# Substitutions in a minibinder against a TIGR03086 family protein

The target was a TIGR03086 family protein from Actinomycetes.

Target sequence: MTGPPADAAELLERALGYTTVSLGLVRPDLLSRPTPCAGWDLGALLRHLNDSLLALLEATDTGRVAVPSSAADEAGGDADPVGTLRWRARTLLARCAAGSGPDVVAVGERWLAARTVAATGALEIAVHGWDVARACGADRPLPSSFARRLLEVSNLLVDDGDRPARFAPPLPVHDGGGVDVRLLAFLGRATAQGVAPGTRR

Starting binder sequence: MSMEEDLEVFKKIIRRWFSFIMDIKEEEGVEYALEVFRVLSAELKISIKDFAEVYGEEPARKLEELLKKKEEEFRA

In silico complex, binder last:
Amino acid sequence: MTGPPADAAELLERALGYTTVSLGLVRPDLLSRPTPCAGWDLGALLRHLNDSLLALLEATDTGRVAVPSSAADEAGGDADPVGTLRWRARTLLARCAAGSGPDVVAVGERWLAARTVAATGALEIAVHGWDVARACGADRPLPSSFARRLLEVSNLLVDDGDRPARFAPPLPVHDGGGVDVRLLAFLGRATAQGVAPGTRR
Amino acid sequence: MSMEEDLEVFKKIIRRWFSFIMDIKEEEGVEYALEVFRVLSAELKISIKDFAEVYGEEPARKLEELLKKKEEEFRA
Repeated sequence: MTGPPADAAELLERALGYTTVSLGLVRPDLLSRPTPCAGWDLGALLRHLNDSLLALLEATDTGRVAVPSSAADEAGGDADPVGTLRWRARTLLARCAAGSGPDVVAVGERWLAARTVAATGALEIAVHGWDVARACGADRPLPSSFARRLLEVSNLLVDDGDRPARFAPPLPVHDGGGVDVRLLAFLGRATAQGVAPGTRR
Repeated sequence: MSMEEDLEVFKKIIRRWFSFIMDIKEEEGVEYALEVFRVLSAELKISIKDFAEVYGEEPARKLEELLKKKEEEFRA
């Protein structure tokens, strides 16, 4: 078992906090905006995040979760997806702070350390929090100390097999770019929306 | 969960979120850090008194002054 650091719960707590701030930018008229996740508008991204938070709560509460990579397209019925996200984030934060939950989680037919599930969740939540902010037209940098830890997680967990289905190919990174720029580029995201490498005007 | 356990969980949340906010202040600047504090304290219903119980009255008073100054700048 590759070991994300012993601070995986703290990493998840930071991801929840970071993304909660970005959720404050969401308005109903923005839900149709494209996001950096190709093929997803903001509404679809929010539904995906809700599924991710629910899976993490199930992992914490029961020690079992359905396979997270299946893109179950559970059409809505959620009239307030931001409110649901905020509630799930608060609840998950409380569980992390209390040290609740099993040490091992069943994910489909596999058994994973709870810290691996938490670290993977932190990565997904933080990056999608950045995507939410971008879709809303805002720039919300990831602090470099946080991004460094997320990059370590991504290097251990994400491989080339995940890129076509989950992430775009990595983007080039300029010398002097911060750790957050390197993390987002590794995951196929441009740091300056509207400015592509090698394109001017 | 007992009252003492609830209080300890609550203090832990305050410490971890403020630690994150301080990282933001150090790396991105005080304005971003204050915005994050404002949003998260409202979401979690963390008062200045709650903050003072963890970090003391003087840091709480300074934070309150910074938040008031930012609010005045926003309204002006």

All structures and outcomes described here were computed predictions, and real binding may differ.

## 1. I13E

In the binder's first helix, I13 became glutamate. The starting design, the first template, had no reliable placement on the target and thus no assignable contacts. The mutant ranked lower. It too lacked a dependable pose, so contacts could not explain the difference.

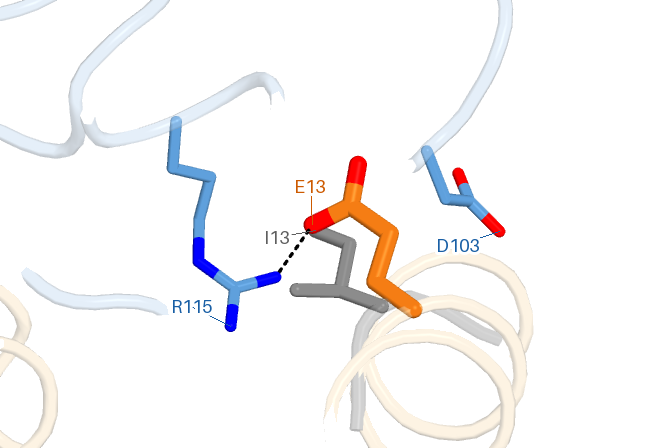
I13E near target D103 and R115, with the old binder laid onto the new pose (old side chain gray, new one orange, target residues blue). These views use one predicted model apiece and draw its polar contacts as dashes; the text counts only contacts that most of the models share.

## 2. I46V

I46, in the second helix of the still unplaced binder, was shortened to valine. This mutant ranked far higher and became the template. The binder now took a defined position, with V46 just grazing target R90. So slight a contact did not explain so large a gain.

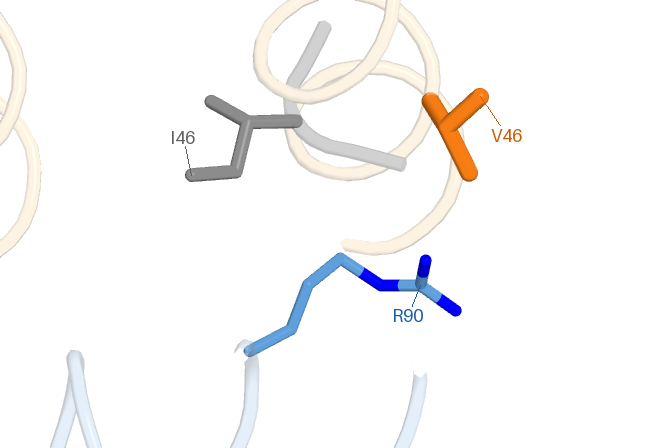
I46V beside target R90, with the old binder laid onto the new pose.

## 3. I24M

Methionine replaced I24, a first-helix residue that rested against target P143. The result ranked far lower and could no longer be placed reliably. A compact, branched side chain may have suited this loop proline better than a flexible one.

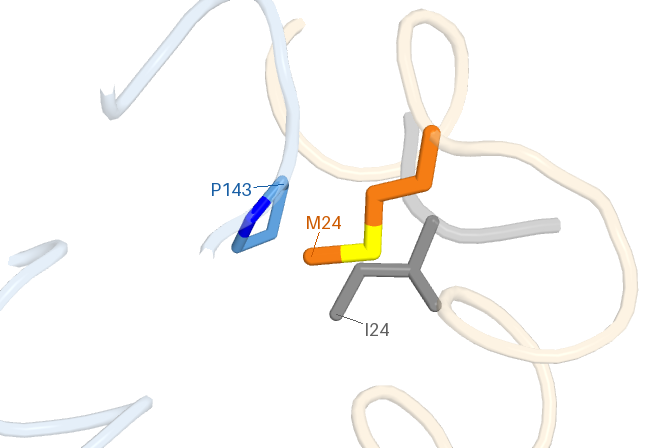
I24M beside target P143.

## 4. S41A

S41, in the binder's second helix, had no persistent target contact and was changed to alanine. The mutant ranked far lower. New packing appeared elsewhere, with binder E27, E43 and L44 meeting target S144, R86 and R90 respectively, but these additions did not account for the decline.

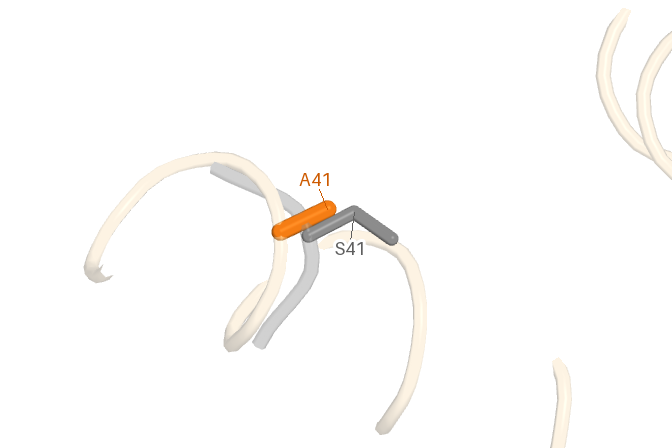
S41A, with no target residue near enough to draw.

## 5. V36L

On the second helix, V36 lay against target V21 and was enlarged to leucine. This design ranked far lower than the template. L36 still met V21, while binder R16 lost its packing against target E10. The extra bulk may have shifted how the helices sat.

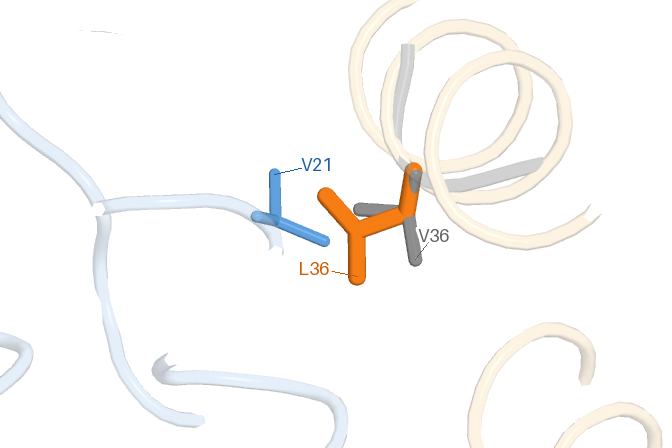
V36L beside target V21.

## 6. Y32E+E35K+L40A

Three second-helix residues changed together. Y32 had packed against target R140 and P141 and hydrogen-bonded to the P141 backbone, E35 had formed a salt bridge with target R140, and L40 had covered target G17, T20 and V21.

The combination ranked far lower and had no trustworthy pose. Losing the ring, putting lysine near an arginine and shrinking the leucine could each have contributed.

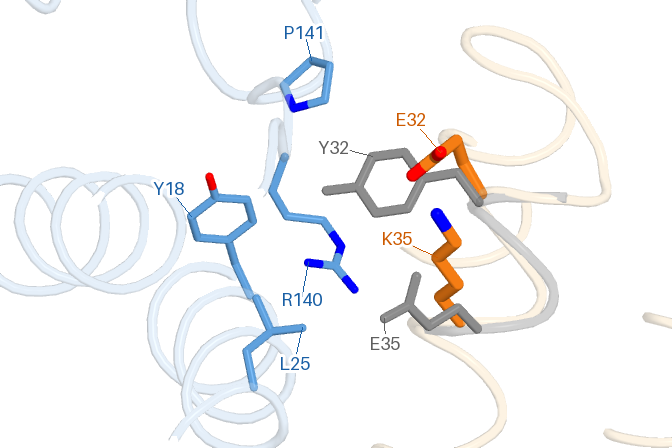
Y32E+E35K laid onto the earlier pose, with target Y18, L25, R140 and P141.

## 7. I13M+I24T+L40H

These substitutions replaced three aliphatic binder residues: I13 against target L93, A94 and A97; I24 against target P143; and L40 against target G17, T20 and V21. The mutant ranked far lower, and its placement became uncertain. Nonpolar packing probably suffered, although no single substitution could be blamed.

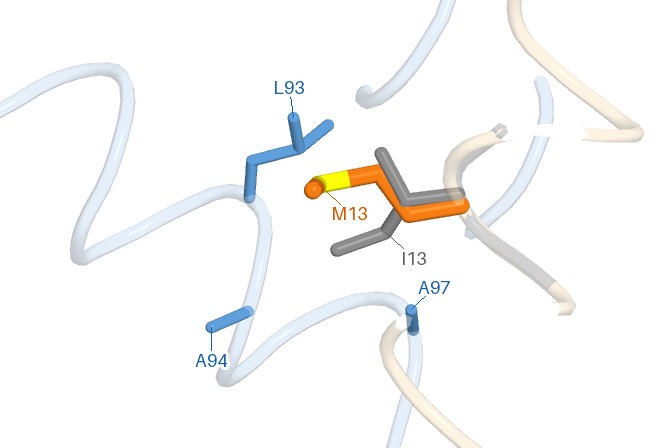
I13M laid onto the earlier pose, with target L93, A94 and A97.

## 8. W17R+F20E+E28N

All three sites lay on the binder's first helix. W17 had hydrogen-bonded to the backbone of target E13 and contacted target G17 and L93. F20 had nestled among target R14, Y18, P143 and F146, and binder E28 had also touched P143.

Ranking far lower, the mutant had no reliable pose. Exchanging two aromatic rings for charged groups was a plausible cause, inseparable here from E28N.

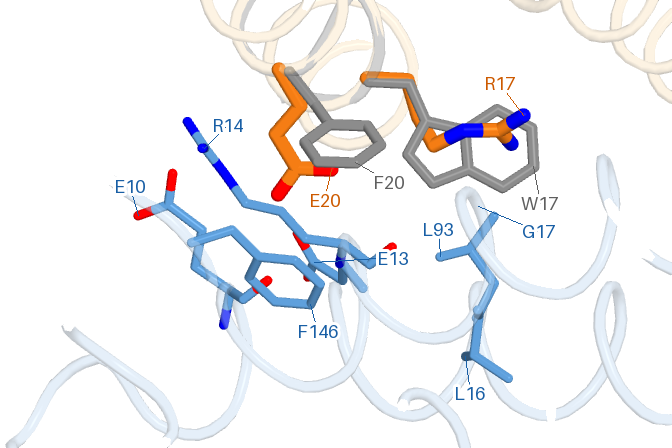
W17R+F20E laid onto the earlier pose, with target residues including E13, R14, G17, L93 and F146.

## 9. Y32M

Binder Y32, which lay along target R140 and P141 and bonded to the latter's backbone, became methionine. This single substitution ranked far lower and left the pose unresolved. Methionine offered neither a flat ring nor a hydroxyl, suggesting that this loop needed more than a merely hydrophobic partner.

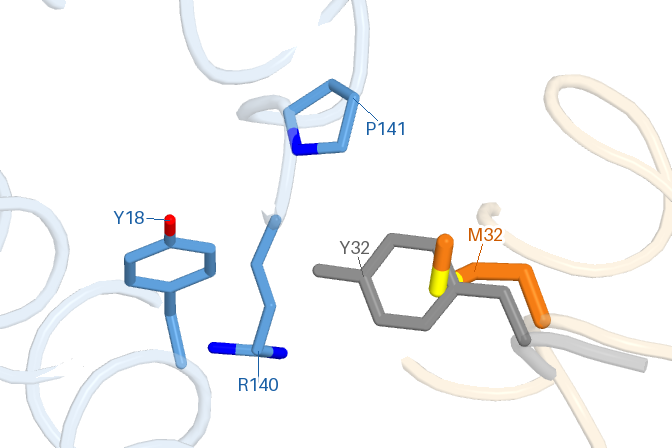
Y32M with target Y18, R140 and P141.

## 10. V54K

Lysine replaced V54, a second-helix residue without a lasting target contact. The mutant ranked higher and became the template, now carrying I46V+V54K. K54 made no consistent contact either, so the interface offered no direct explanation. A charged side chain may simply have suited an exposed position.

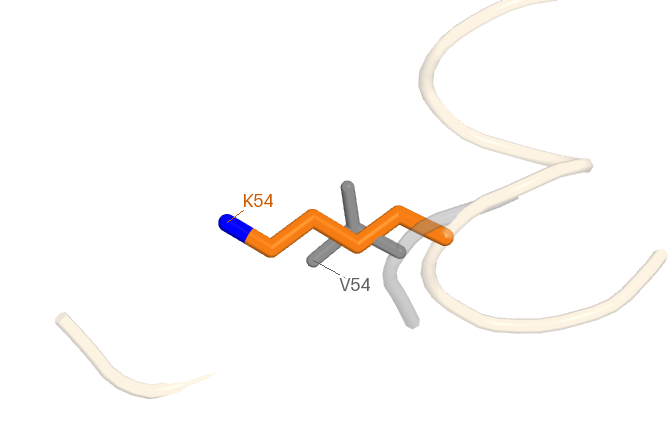
V54K, with no target residue near enough to draw.

## 11. K12W+F20W+E27N

In the first helix, K12 had touched target A97 and hydrogen-bonded to its backbone. Binder F20 had contacted target R14, Y18, P143 and F146, while binder E27 had hydrogen-bonded to target S144 and S145, including their backbones.

Together the substitutions ranked far lower, with no dependable placement. Crowding by either tryptophan, or the shorter reach of asparagine, might have been responsible.

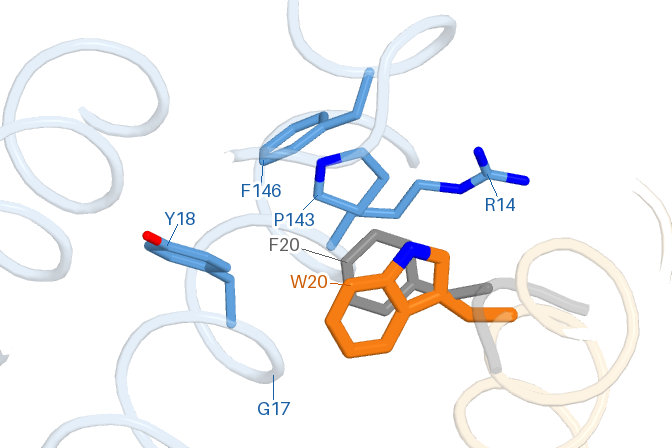
F20W among target R14, G17, Y18, P143 and F146.

## 12. F20Q

Binder F20 alone was changed, putting glutamine in place of the ring that met target R14, Y18, P143 and F146. The design ranked far lower. Q20 packed against R14 and hydrogen-bonded to its backbone, but lost the other partners. The new bond apparently could not replace a ring bridging two target helices and a loop.

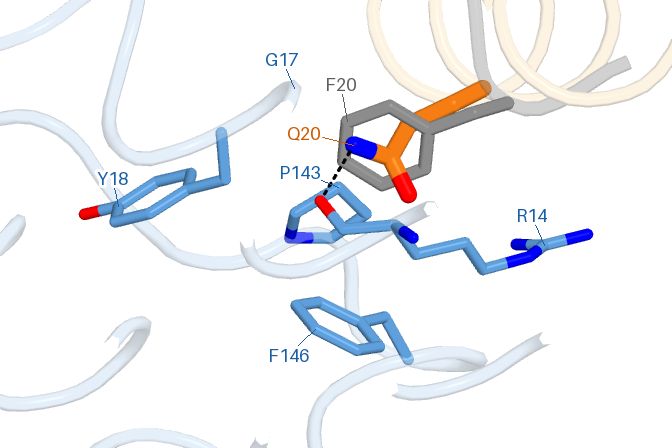
F20Q among target R14, G17, Y18, P143 and F146.

## 13. L40K

L40, the second-helix residue covering target G17, T20 and V21, became lysine. This mutant ranked far lower. K40 only brushed T20, binder V39 and E43 lost their packing on that threonine, and binder W17 lost its bond to the backbone of target E13. A charge on this largely nonpolar patch probably unsettled the neighboring contacts too.

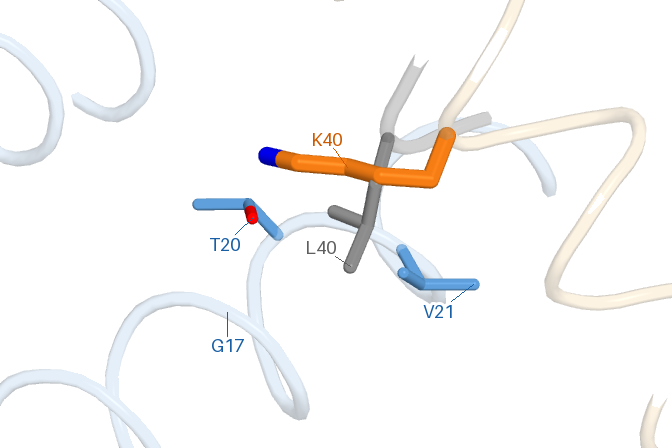
L40K with target G17, T20 and V21.

## 14. V9I+E28M+E43L

On the first helix, V9 had contacted target A94, A97 and A98, and E28 had touched target P143. On the second, E43 had met target T20 and formed salt bridges with target R86 and R90.

The mutant ranked far lower and lacked a credible pose. Leucine could not keep the salt bridges, a likely cost, though its effect was not isolated.

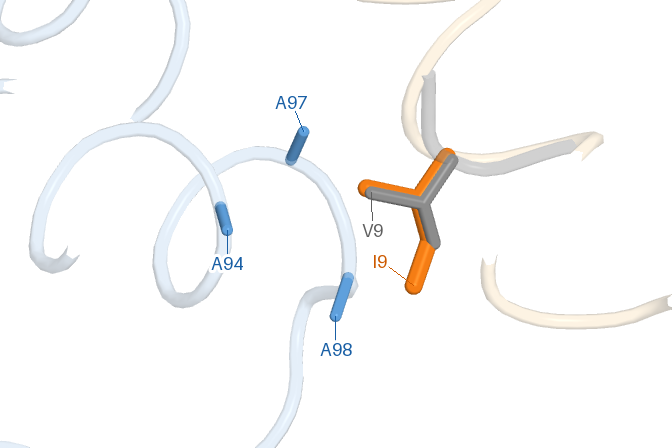
V9I with target A94, A97 and A98.

## 15. I13E+S19H+E28N

Before these first-helix substitutions, I13 had packed against target L93, A94 and A97, S19 had hydrogen-bonded to target R14, and E28 had rested on target P143. The combination ranked far lower.

Binder E13 now lay near the like-charged target E13, H19 scarcely reached target R14, and N28 met target P141. Binder M1 took over target A98 from V9, W17 traded its backbone bond with target E13 for packing, and L40 lost target T20. Charge repulsion and lost nonpolar packing plausibly contributed, but the three effects could not be separated.

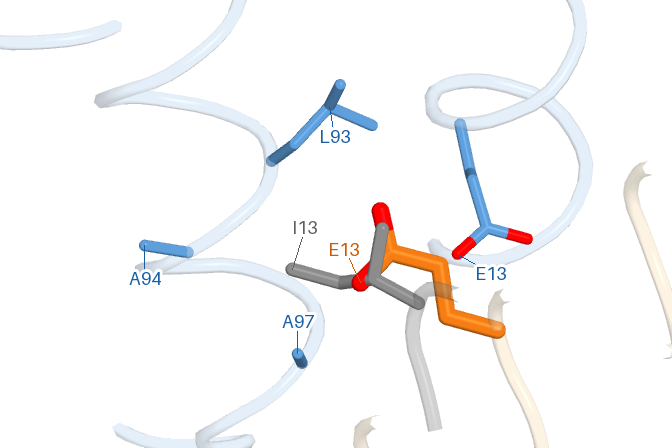
I13E with target E13, L93, A94 and A97.

## 16. V9I+V36S+S47M

Binder V9 had contacted target A94, A97 and A98. On the second helix, V36 had rested on target V21, and S47 had only grazed target R90. This mutant ranked higher and became the template.

I9 kept target A97 and A98, S36 lightly touched target V21 and R140, and M47 packed against target R90 and L93. Binder E27 and E43 gained packing on target S145 and R90 respectively, and E28 bonded to the backbone of target S144, while E35 lost its salt bridge to target R140. Methionine's longer reach may have helped, but no substitution here was tested alone.

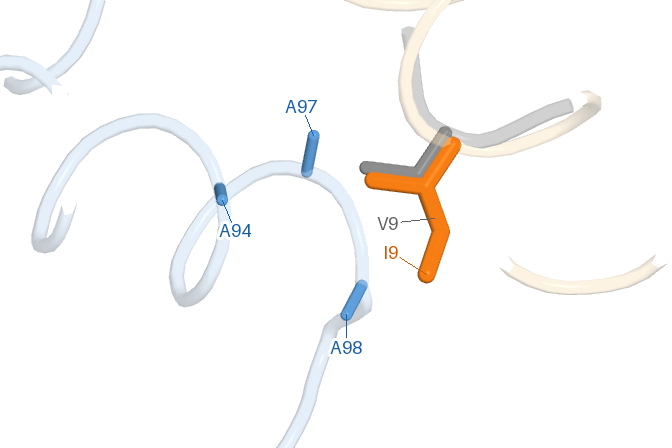
V9I beside target A94, A97 and A98.

## What the predictions favored

The best design overall carried V9I+V36S+I46V+S47M+V54K. It ranked far higher than the start and had a confidently predicted interface.

Final binder sequence: MSMEEDLEIFKKIIRRWFSFIMDIKEEEGVEYALESFRVLSAELKVMIKDFAEKYGEEPARKLEELLKKKEEEFRA

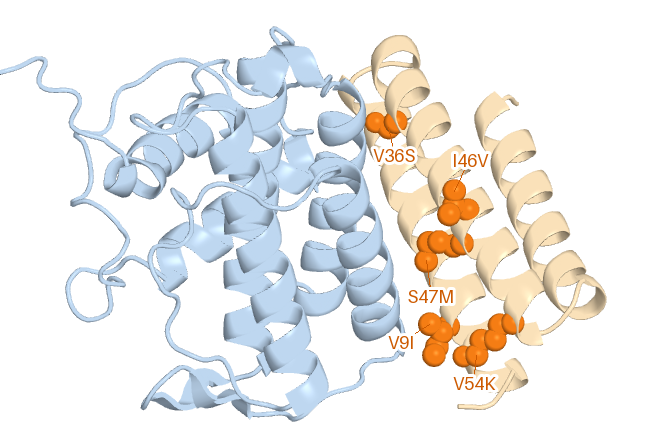
The whole final complex, with the target pale blue, the binder pale orange and side chains that differ from the start as orange spheres.

The predictions favored a nonpolar core shared between two binder helices. Single substitutions gave the clearest evidence, supporting phenylalanine at 20 among target R14, Y18, P143 and F146, isoleucine at 24 on target P143, tyrosine at 32 along target R140 and P141, and leucine at 40 over target G17, T20 and V21. Binder I9, I13, W17 and M47 extended this surface to the target helix spanning R90 to A98, although their individual roles were less certain.

Polar side chains completed the modelled interface. Binder R16 paired with target E13, D23 with target R14, and E43 with target R86 and R90, while binder E27 and E28 hydrogen-bonded around target S144 and S145. Valine at 46, serine at 41 and lysine at 54 were preferred despite little or no target contact.

The predictions argued against giving up the rings at binder positions 20 and 32, putting methionine at 24, enlarging 36 to leucine, or introducing charge at 40 and probably 13.